The starting design was a 66-residue helical minibinder directed at amidophosphoribosyltransferase. It had no settled position on the target, so none of its contacts could be assigned with confidence. All structures and effects on binding described here are computed predictions, presumably reasonable guesses, and none was measured.

Target sequence: MVERSKDWIRQAERDLAVAEDLLGAEDFEWSCFVAQQAAEKGIKAVLQRLNASAWGHSVFELMRIMSNKVEVNEELLNCARSLDRYYVPTRYPNGFESGSPYEYFTRRDAEDAIVCSRRIIEFCNGILA

Starting binder sequence: MSESVYEFIRIAMGDPDEEDVEKLFDLIRELKSRGITKTEYELVLASITAAKLDGKERELMELLDS

Folding the sequences together gives this model.
Amino acid sequence: MVERSKDWIRQAERDLAVAEDLLGAEDFEWSCFVAQQAAEKGIKAVLQRLNASAWGHSVFELMRIMSNKVEVNEELLNCARSLDRYYVPTRYPNGFESGSPYEYFTRRDAEDAIVCSRRIIEFCNGILA
Amino acid sequence: MSESVYEFIRIAMGDPDEEDVEKLFDLIRELKSRGITKTEYELVLASITAAKLDGKERELMELLDS
Repeated sequence: MVERSKDWIRQAERDLAVAEDLLGAEDFEWSCFVAQQAAEKGIKAVLQRLNASAWGHSVFELMRIMSNKVEVNEELLNCARSLDRYYVPTRYPNGFESGSPYEYFTRRDAEDAIVCSRRIIEFCNGILA
Repeated sequence: MSESVYEFIRIAMGDPDEEDVEKLFDLIRELKSRGITKTEYELVLASITAAKLDGKERELMELLDS
């Protein structure tokens, strides 16, 4: 059986690096989206290692599942709640009208998303070490 | 950022059926034909790895990288 957790954490770290590149390119909405994706994948890596079911796209829900197996502090839970704002289907539940989503996000949004995502991924790496 | 990337992500993350997955292949072909940027490539790749695409994830990634 291929160890899926190593694949998930590598994808998470790649996504975090992409989010940082997008911040530098001033693509703030996409930076936020990719930062959310990075955290989601980091938690899925841990859940795979712990033989827990890892389904869905909510960082907070995945974090709650993980917290049944490992101690998760309030800072991490708050990071997870914050990142869920950036999951794309939540922003466009019934289709996208005219206008670009990048007009709704700031540099600060992307910076905060990356900080939250990095904290979650560092926590996940600590468990997987 | 092209409208095709937005459409790709919207479909991929929105519980696509078989017809929707065929649209994802077409969107990649369109993006590649006009010259996909590094940013567009990374966004499309991230959405493929994040989505549930009925087992077509590898085929979409192979097309993206072709």

## Trial 1: Proline at position 45

Once L to P at position 45 was introduced, the predicted interaction with the target weakened. Neither version had a reliable placement, so no lost contact could be blamed. The position lay in the binder's third helix, which proline may have distorted because it cannot donate a backbone hydrogen bond.

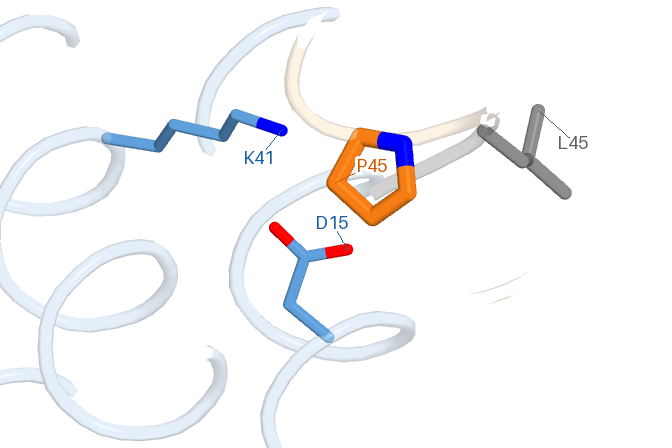
L to P at position 45 near target D15 and K41, with the old binder laid onto the new pose, the old side chain gray, the new one orange and target residues blue. Only one of the repeated predictions is pictured each time, with dashes for its possible hydrogen bonds; the text counts only contacts that most of the models share.

## Trial 2: Positions 1, 10 and 50

There was reason to expect that M to L at position 1, R to N at position 10 and A to E at position 50 together made binding weaker. The mutations altered the binder's tip, removed a positive charge from its first helix and added a negative one to its third. The pose stayed uncertain, and their effects could not be separated.

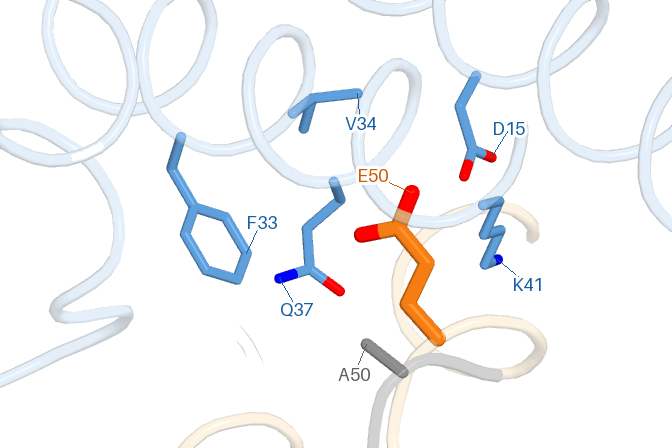
A to E at position 50, with target D15, F33, V34, Q37 and K41.

## Trial 3: Isoleucine at position 49

The predicted effect on affinity of T to I at position 49 was detrimental. This third-helix mutation kept a branched side chain but gave up a hydroxyl group. A chance to hydrogen bond may have gone with it, though no dependable pose was available to show that.

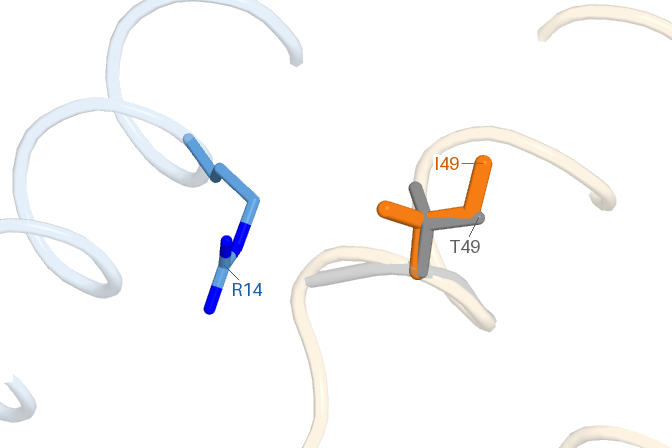
T to I at position 49 near target R14, with the old binder laid onto the new pose.

## Trial 4: Asparagine at position 41

Y to N at position 41 was modelled as unfavorable for binding. A large aromatic ring in the third helix became a small polar amide, which offers less packing surface and generally suits helices poorly. No trustworthy contacts explained the decline.

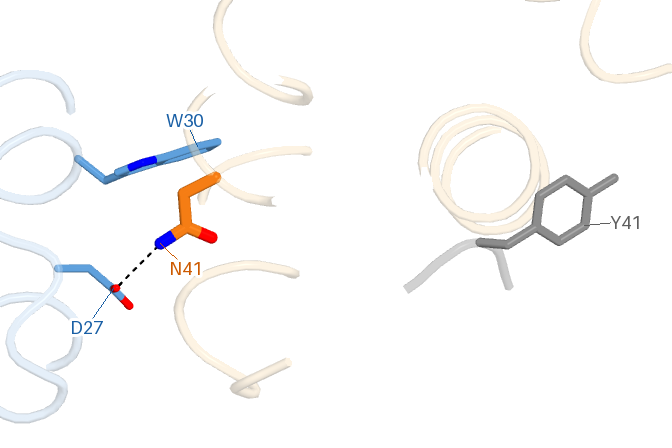
Y to N at position 41 near target D27 and W30, with the old binder laid onto the new pose.

## Trial 5: Tyrosine at position 46

Carrying A to Y at position 46, the binder was impaired in predicted binding relative to the best design so far, still the starting sequence. The added bulk on the third helix did not settle the binder onto the target, and the cause of the loss remained unclear.

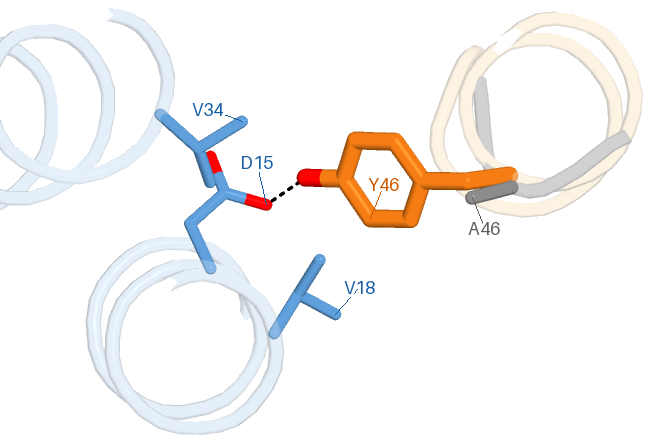
A to Y at position 46 near target D15, V18 and V34, with the old binder laid onto the new pose.

## Trial 6: Isoleucine at position 41

Once Y to I at position 41 was introduced, the modelled interaction weakened, again without a reliable pose. Both a polar and a nonpolar replacement had now fallen behind tyrosine, suggesting that its size or ring mattered, perhaps within the binder itself.

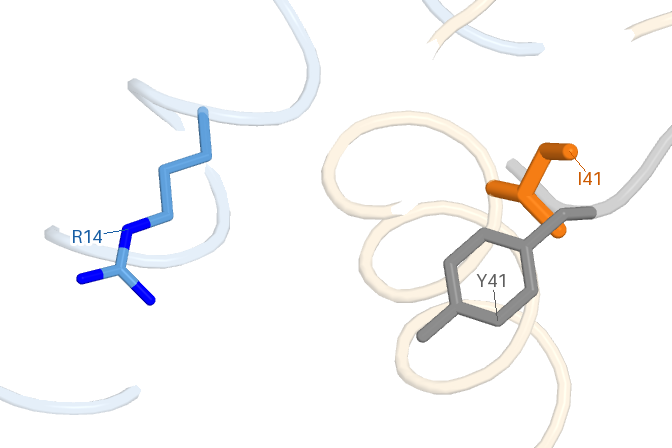
Y to I at position 41, with target R14.

## Trial 7: Positions 3, 6 and 41

There was reason to expect that E to F at position 3, Y to V at position 6 and Y to Q at position 41 made binding weaker. The first helix gained a ring at one site and lost one at another, while the third lost its tyrosine. Contacts offered no explanation, and the starting design remained the best so far.

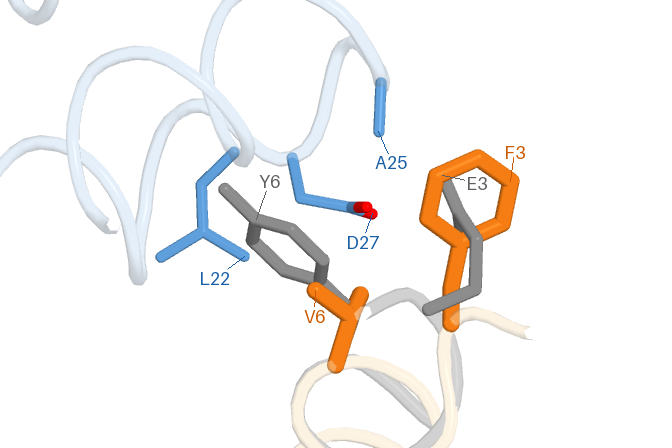
Y to V at position 6 and E to F at position 3 near target L22, A25 and D27, with the old binder laid onto the new pose.

## Trial 8: Serine at position 50

The computed effect on affinity of A to S at position 50 was beneficial. The binder now took a defined position, with its S50, in the third helix, hydrogen bonded to target Q37. Serine adds only a hydroxyl to alanine, and a glutamine amide can either donate or accept a hydrogen bond. That compact pairing plausibly helped locate the helix on the target. The mutation was carried forward.

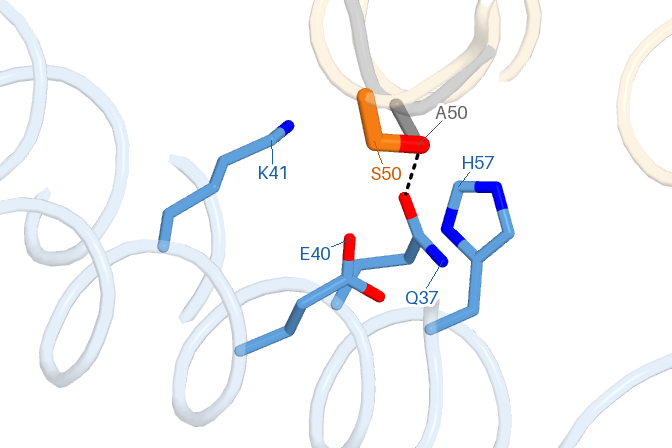
A to S at position 50, with target Q37, E40, K41 and H57.

## Trial 9: Positions 6 and 50

Y to I at position 6 with S to H at position 50 was predicted to be strongly unfavorable for binding. Binder Y6 had rested against target W30, and binder S50 had bonded to target Q37. Afterward the pose was no longer dependable. Losing an aromatic partner for the tryptophan, crowding the serine's site with a ring, or both could have been responsible.

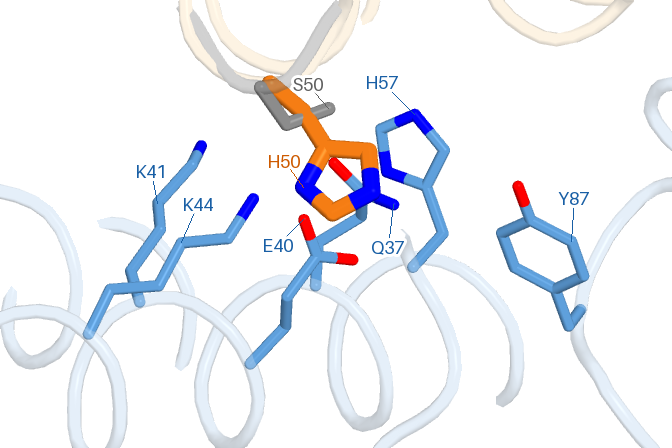
S to H at position 50 near target Q37, E40, K41, K44, H57 and Y87, with the variant laid onto the earlier pose.

## Trial 10: Positions 1, 10 and 47

Carrying M to V at position 1, R to Y at position 10 and S to L at position 47, the binder was expected to bind less well than the best design so far. Its M1 had lain against target W30, its S47 had grazed target Q37, and its R10 had held no consistent contact. The variant could not be placed reliably. Valine may have lacked methionine's reach, or leucine may have crowded the interface.

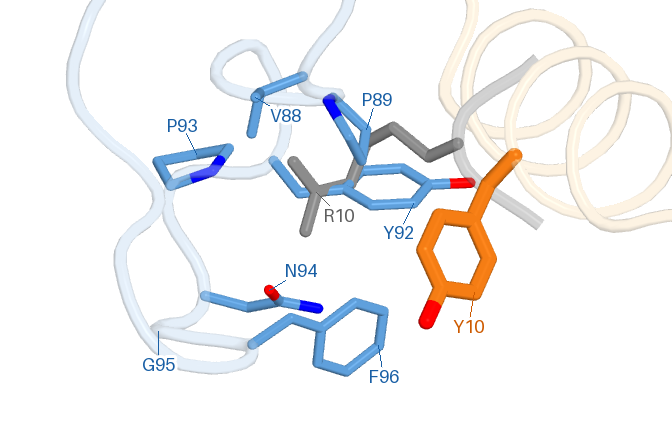
R to Y at position 10, with target V88, P89 and Y92 through F96.

## Trial 11: Positions 9, 46 and 47

Once I to L at position 9, A to D at position 46 and S to D at position 47 were introduced, the predicted interaction weakened sharply. Binder I9 had packed against target W30 and F33, the backbone of binder A46 had hydrogen bonded to target K41, and binder S47 had brushed target Q37. No clear pose survived. Burying adjacent negative charges was a likely cost, even with a target lysine nearby, although leucine's different branching could also have spoiled the fit against the rings.

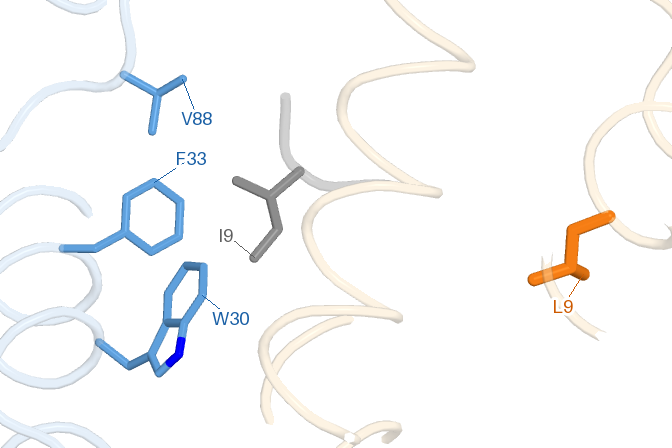
I to L at position 9 near target W30, F33 and V88, with the variant laid onto the earlier pose.

## Trial 12: Positions 1 and 13

There was reason to expect that M to F at position 1 with M to L at position 13 made binding weaker. Binder M1 had met target W30, while binder M13, in the first helix, had nestled against target F33, H57 and Y87. Both replacements were hydrophobic, yet the placement became uncertain. At one or both sites, methionine's flexible, unbranched chain may have followed the aromatic surface better.

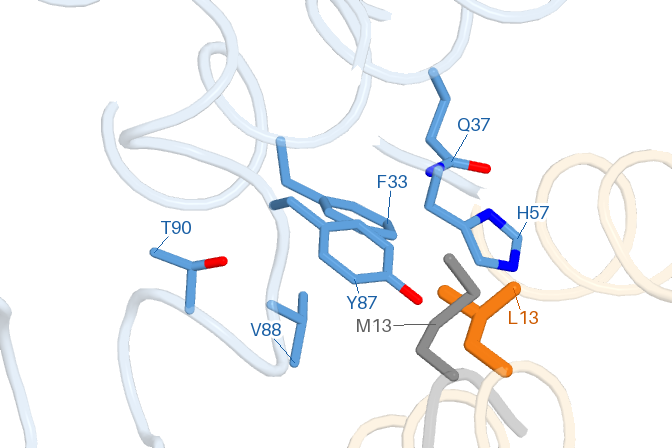
M to L at position 13, with target F33, Q37, H57, Y87, V88 and T90.

## Trial 13: Positions 41, 45 and 50

The expected effect on affinity of Y to R at position 41, L to M at position 45 and S to V at position 50 was severely detrimental. Binder Y41 and L45 had only skimmed target R14, whereas binder S50 had bonded to target Q37. The variant had no settled pose. Valine's side chain could not supply that hydrogen bond, and the new arginine may also have been repelled by target R14.

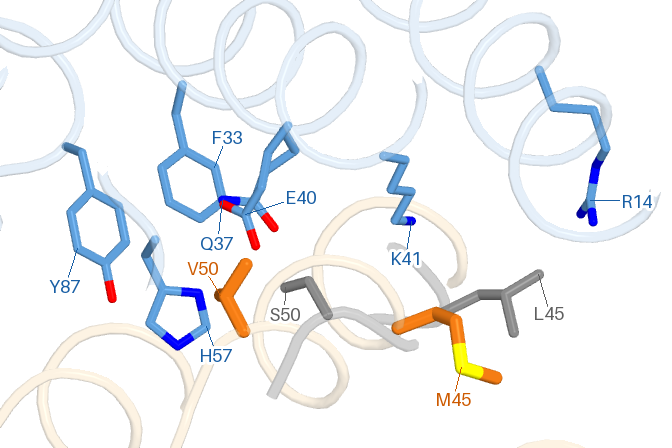
S to V at position 50 and L to M at position 45, with target residues including R14, F33, Q37 and K41.

## Trial 14: Positions 10, 39 and 41

The combination of R to A at position 10, T to M at position 39 and Y to R at position 41 was computed to be unfavorable for binding. Binder R10 had lacked a steady partner, and binder T39 and Y41 had made only glancing contact with target L22 and R14, respectively. Such light contacts did little to explain why the pose became unreliable, though charge repulsion at position 41 was again possible.

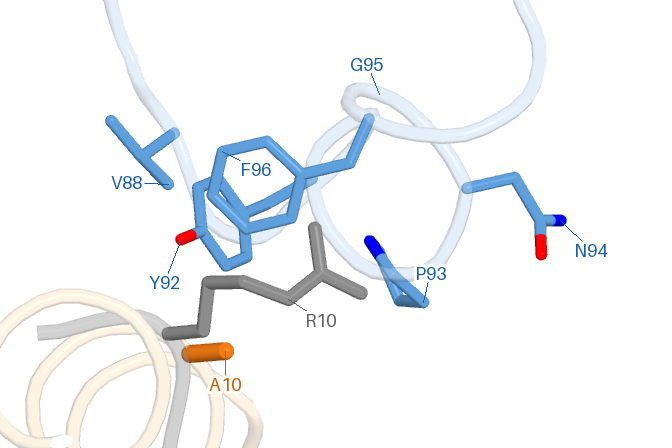
R to A at position 10, with target V88 and Y92 through F96.

## Trial 15: Positions 1, 9 and 50

Carrying M to F at position 1, I to Y at position 9 and S to W at position 50, the binder was greatly impaired in predicted binding relative to the best design so far. Its M1 had touched target W30, its I9 target W30 and F33, and its S50 target Q37. With large rings at these sites, no convincing placement remained. Overfilling was a reasonable inference, alongside loss of the serine's hydrogen bond. Every variant replacing that serine had fallen far behind, but always with other mutations present.

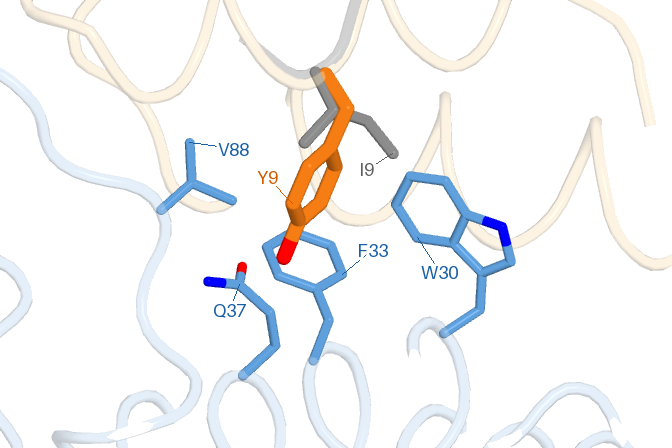
I to Y at position 9 near target W30, F33, Q37 and V88, with the variant laid onto the earlier pose.

## Trial 16: Positions 46, 51 and 58

Once A to I at position 46, A to L at position 51 and R to E at position 58 were introduced, the modelled interaction strengthened greatly. Binder I46 kept alanine's backbone hydrogen bond to target K41 and added packing against target D15, V18, V34 and Q37. Loop position 51 lost a faint contact with target H57, and position 58, in the fourth helix, had no regular target partner before or after.

Isoleucine filling space beside the target valines was the most visible explanation, although no variant isolated it. Tyrosine there had hurt the starting design, so shape probably mattered as well as size. All three mutations were carried forward.

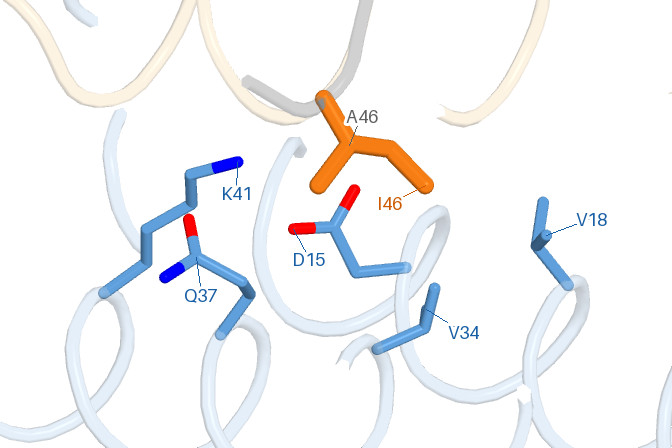
A to I at position 46, with target D15, V18, V34, Q37 and K41.

## Trial 17: Positions 43 and 52

There was reason to expect that L to V at position 43 with K to D at position 52 made binding stronger. In the third helix, the smaller V43 retained leucine's packing against target W30 and F33. In the following loop, binder K52 had leaned on target W8, while D52 found no lasting partner. Elsewhere, binder Y6 gained packing against target E29, and binder M13 lost its contact with target Q37. The helices may have seated a little differently, but these contacts did not clearly explain the gain. Both mutations were kept.

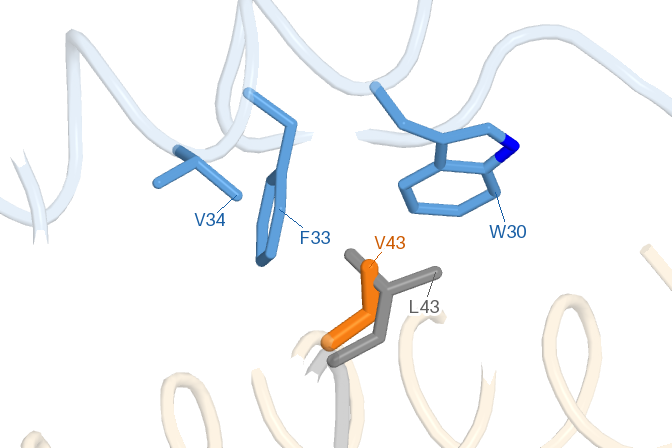
L to V at position 43, with target W30, F33 and V34.

## The resulting design and the target's preferences

The best design overall came from trial 17 and differed from the start by V43, I46, S50, L51, D52 and E58. Its predicted binding was far better, and its interface was modelled with confidence.

Final binder sequence: MSESVYEFIRIAMGDPDEEDVEKLFDLIRELKSRGITKTEYEVVLISITSLDLDGKEEELMELLDS

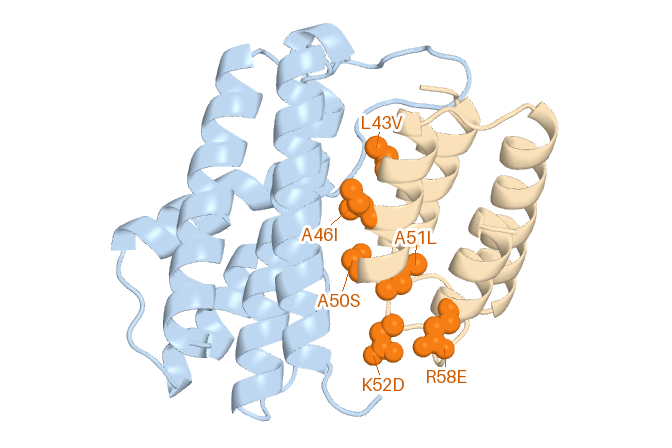
The whole final complex, with the target pale blue, the binder pale orange and side chains that differ from the start as orange spheres.

The predictions favored a binder whose first and third helices covered the target's aromatic patch at W30 and F33 with mostly medium-sized hydrophobic side chains. Binder I9 and V43 met both rings, with I9 also reaching target P89. Flexible methionines suited positions 1 and 13, the former against target W30 and the latter against target H57 and Y87. Binder Y6 combined packing against target E29, W30 and R91 with a hydrogen bond to that glutamate. Binder E3 and E42 added contact with target P93 and V18, respectively.

Further along the third helix, the predictions favored a branched hydrophobic residue at position 46, facing target V18 and V34, followed by small hydroxyl-bearing residues. Binder S47 lay against target F33, binder T49 hydrogen bonded to target K41, and binder S50, the only gain traced to a single mutation, bonded to target Q37.

The predictions argued against proline at position 45, isoleucine at 49, tyrosine at 46 and replacing binder Y41. Less certainly, because those mutations came in groups, they also disfavored aspartates at 46 and 47, large rings at 1 and 9, and bulky, charged or nonpolar side chains at 50.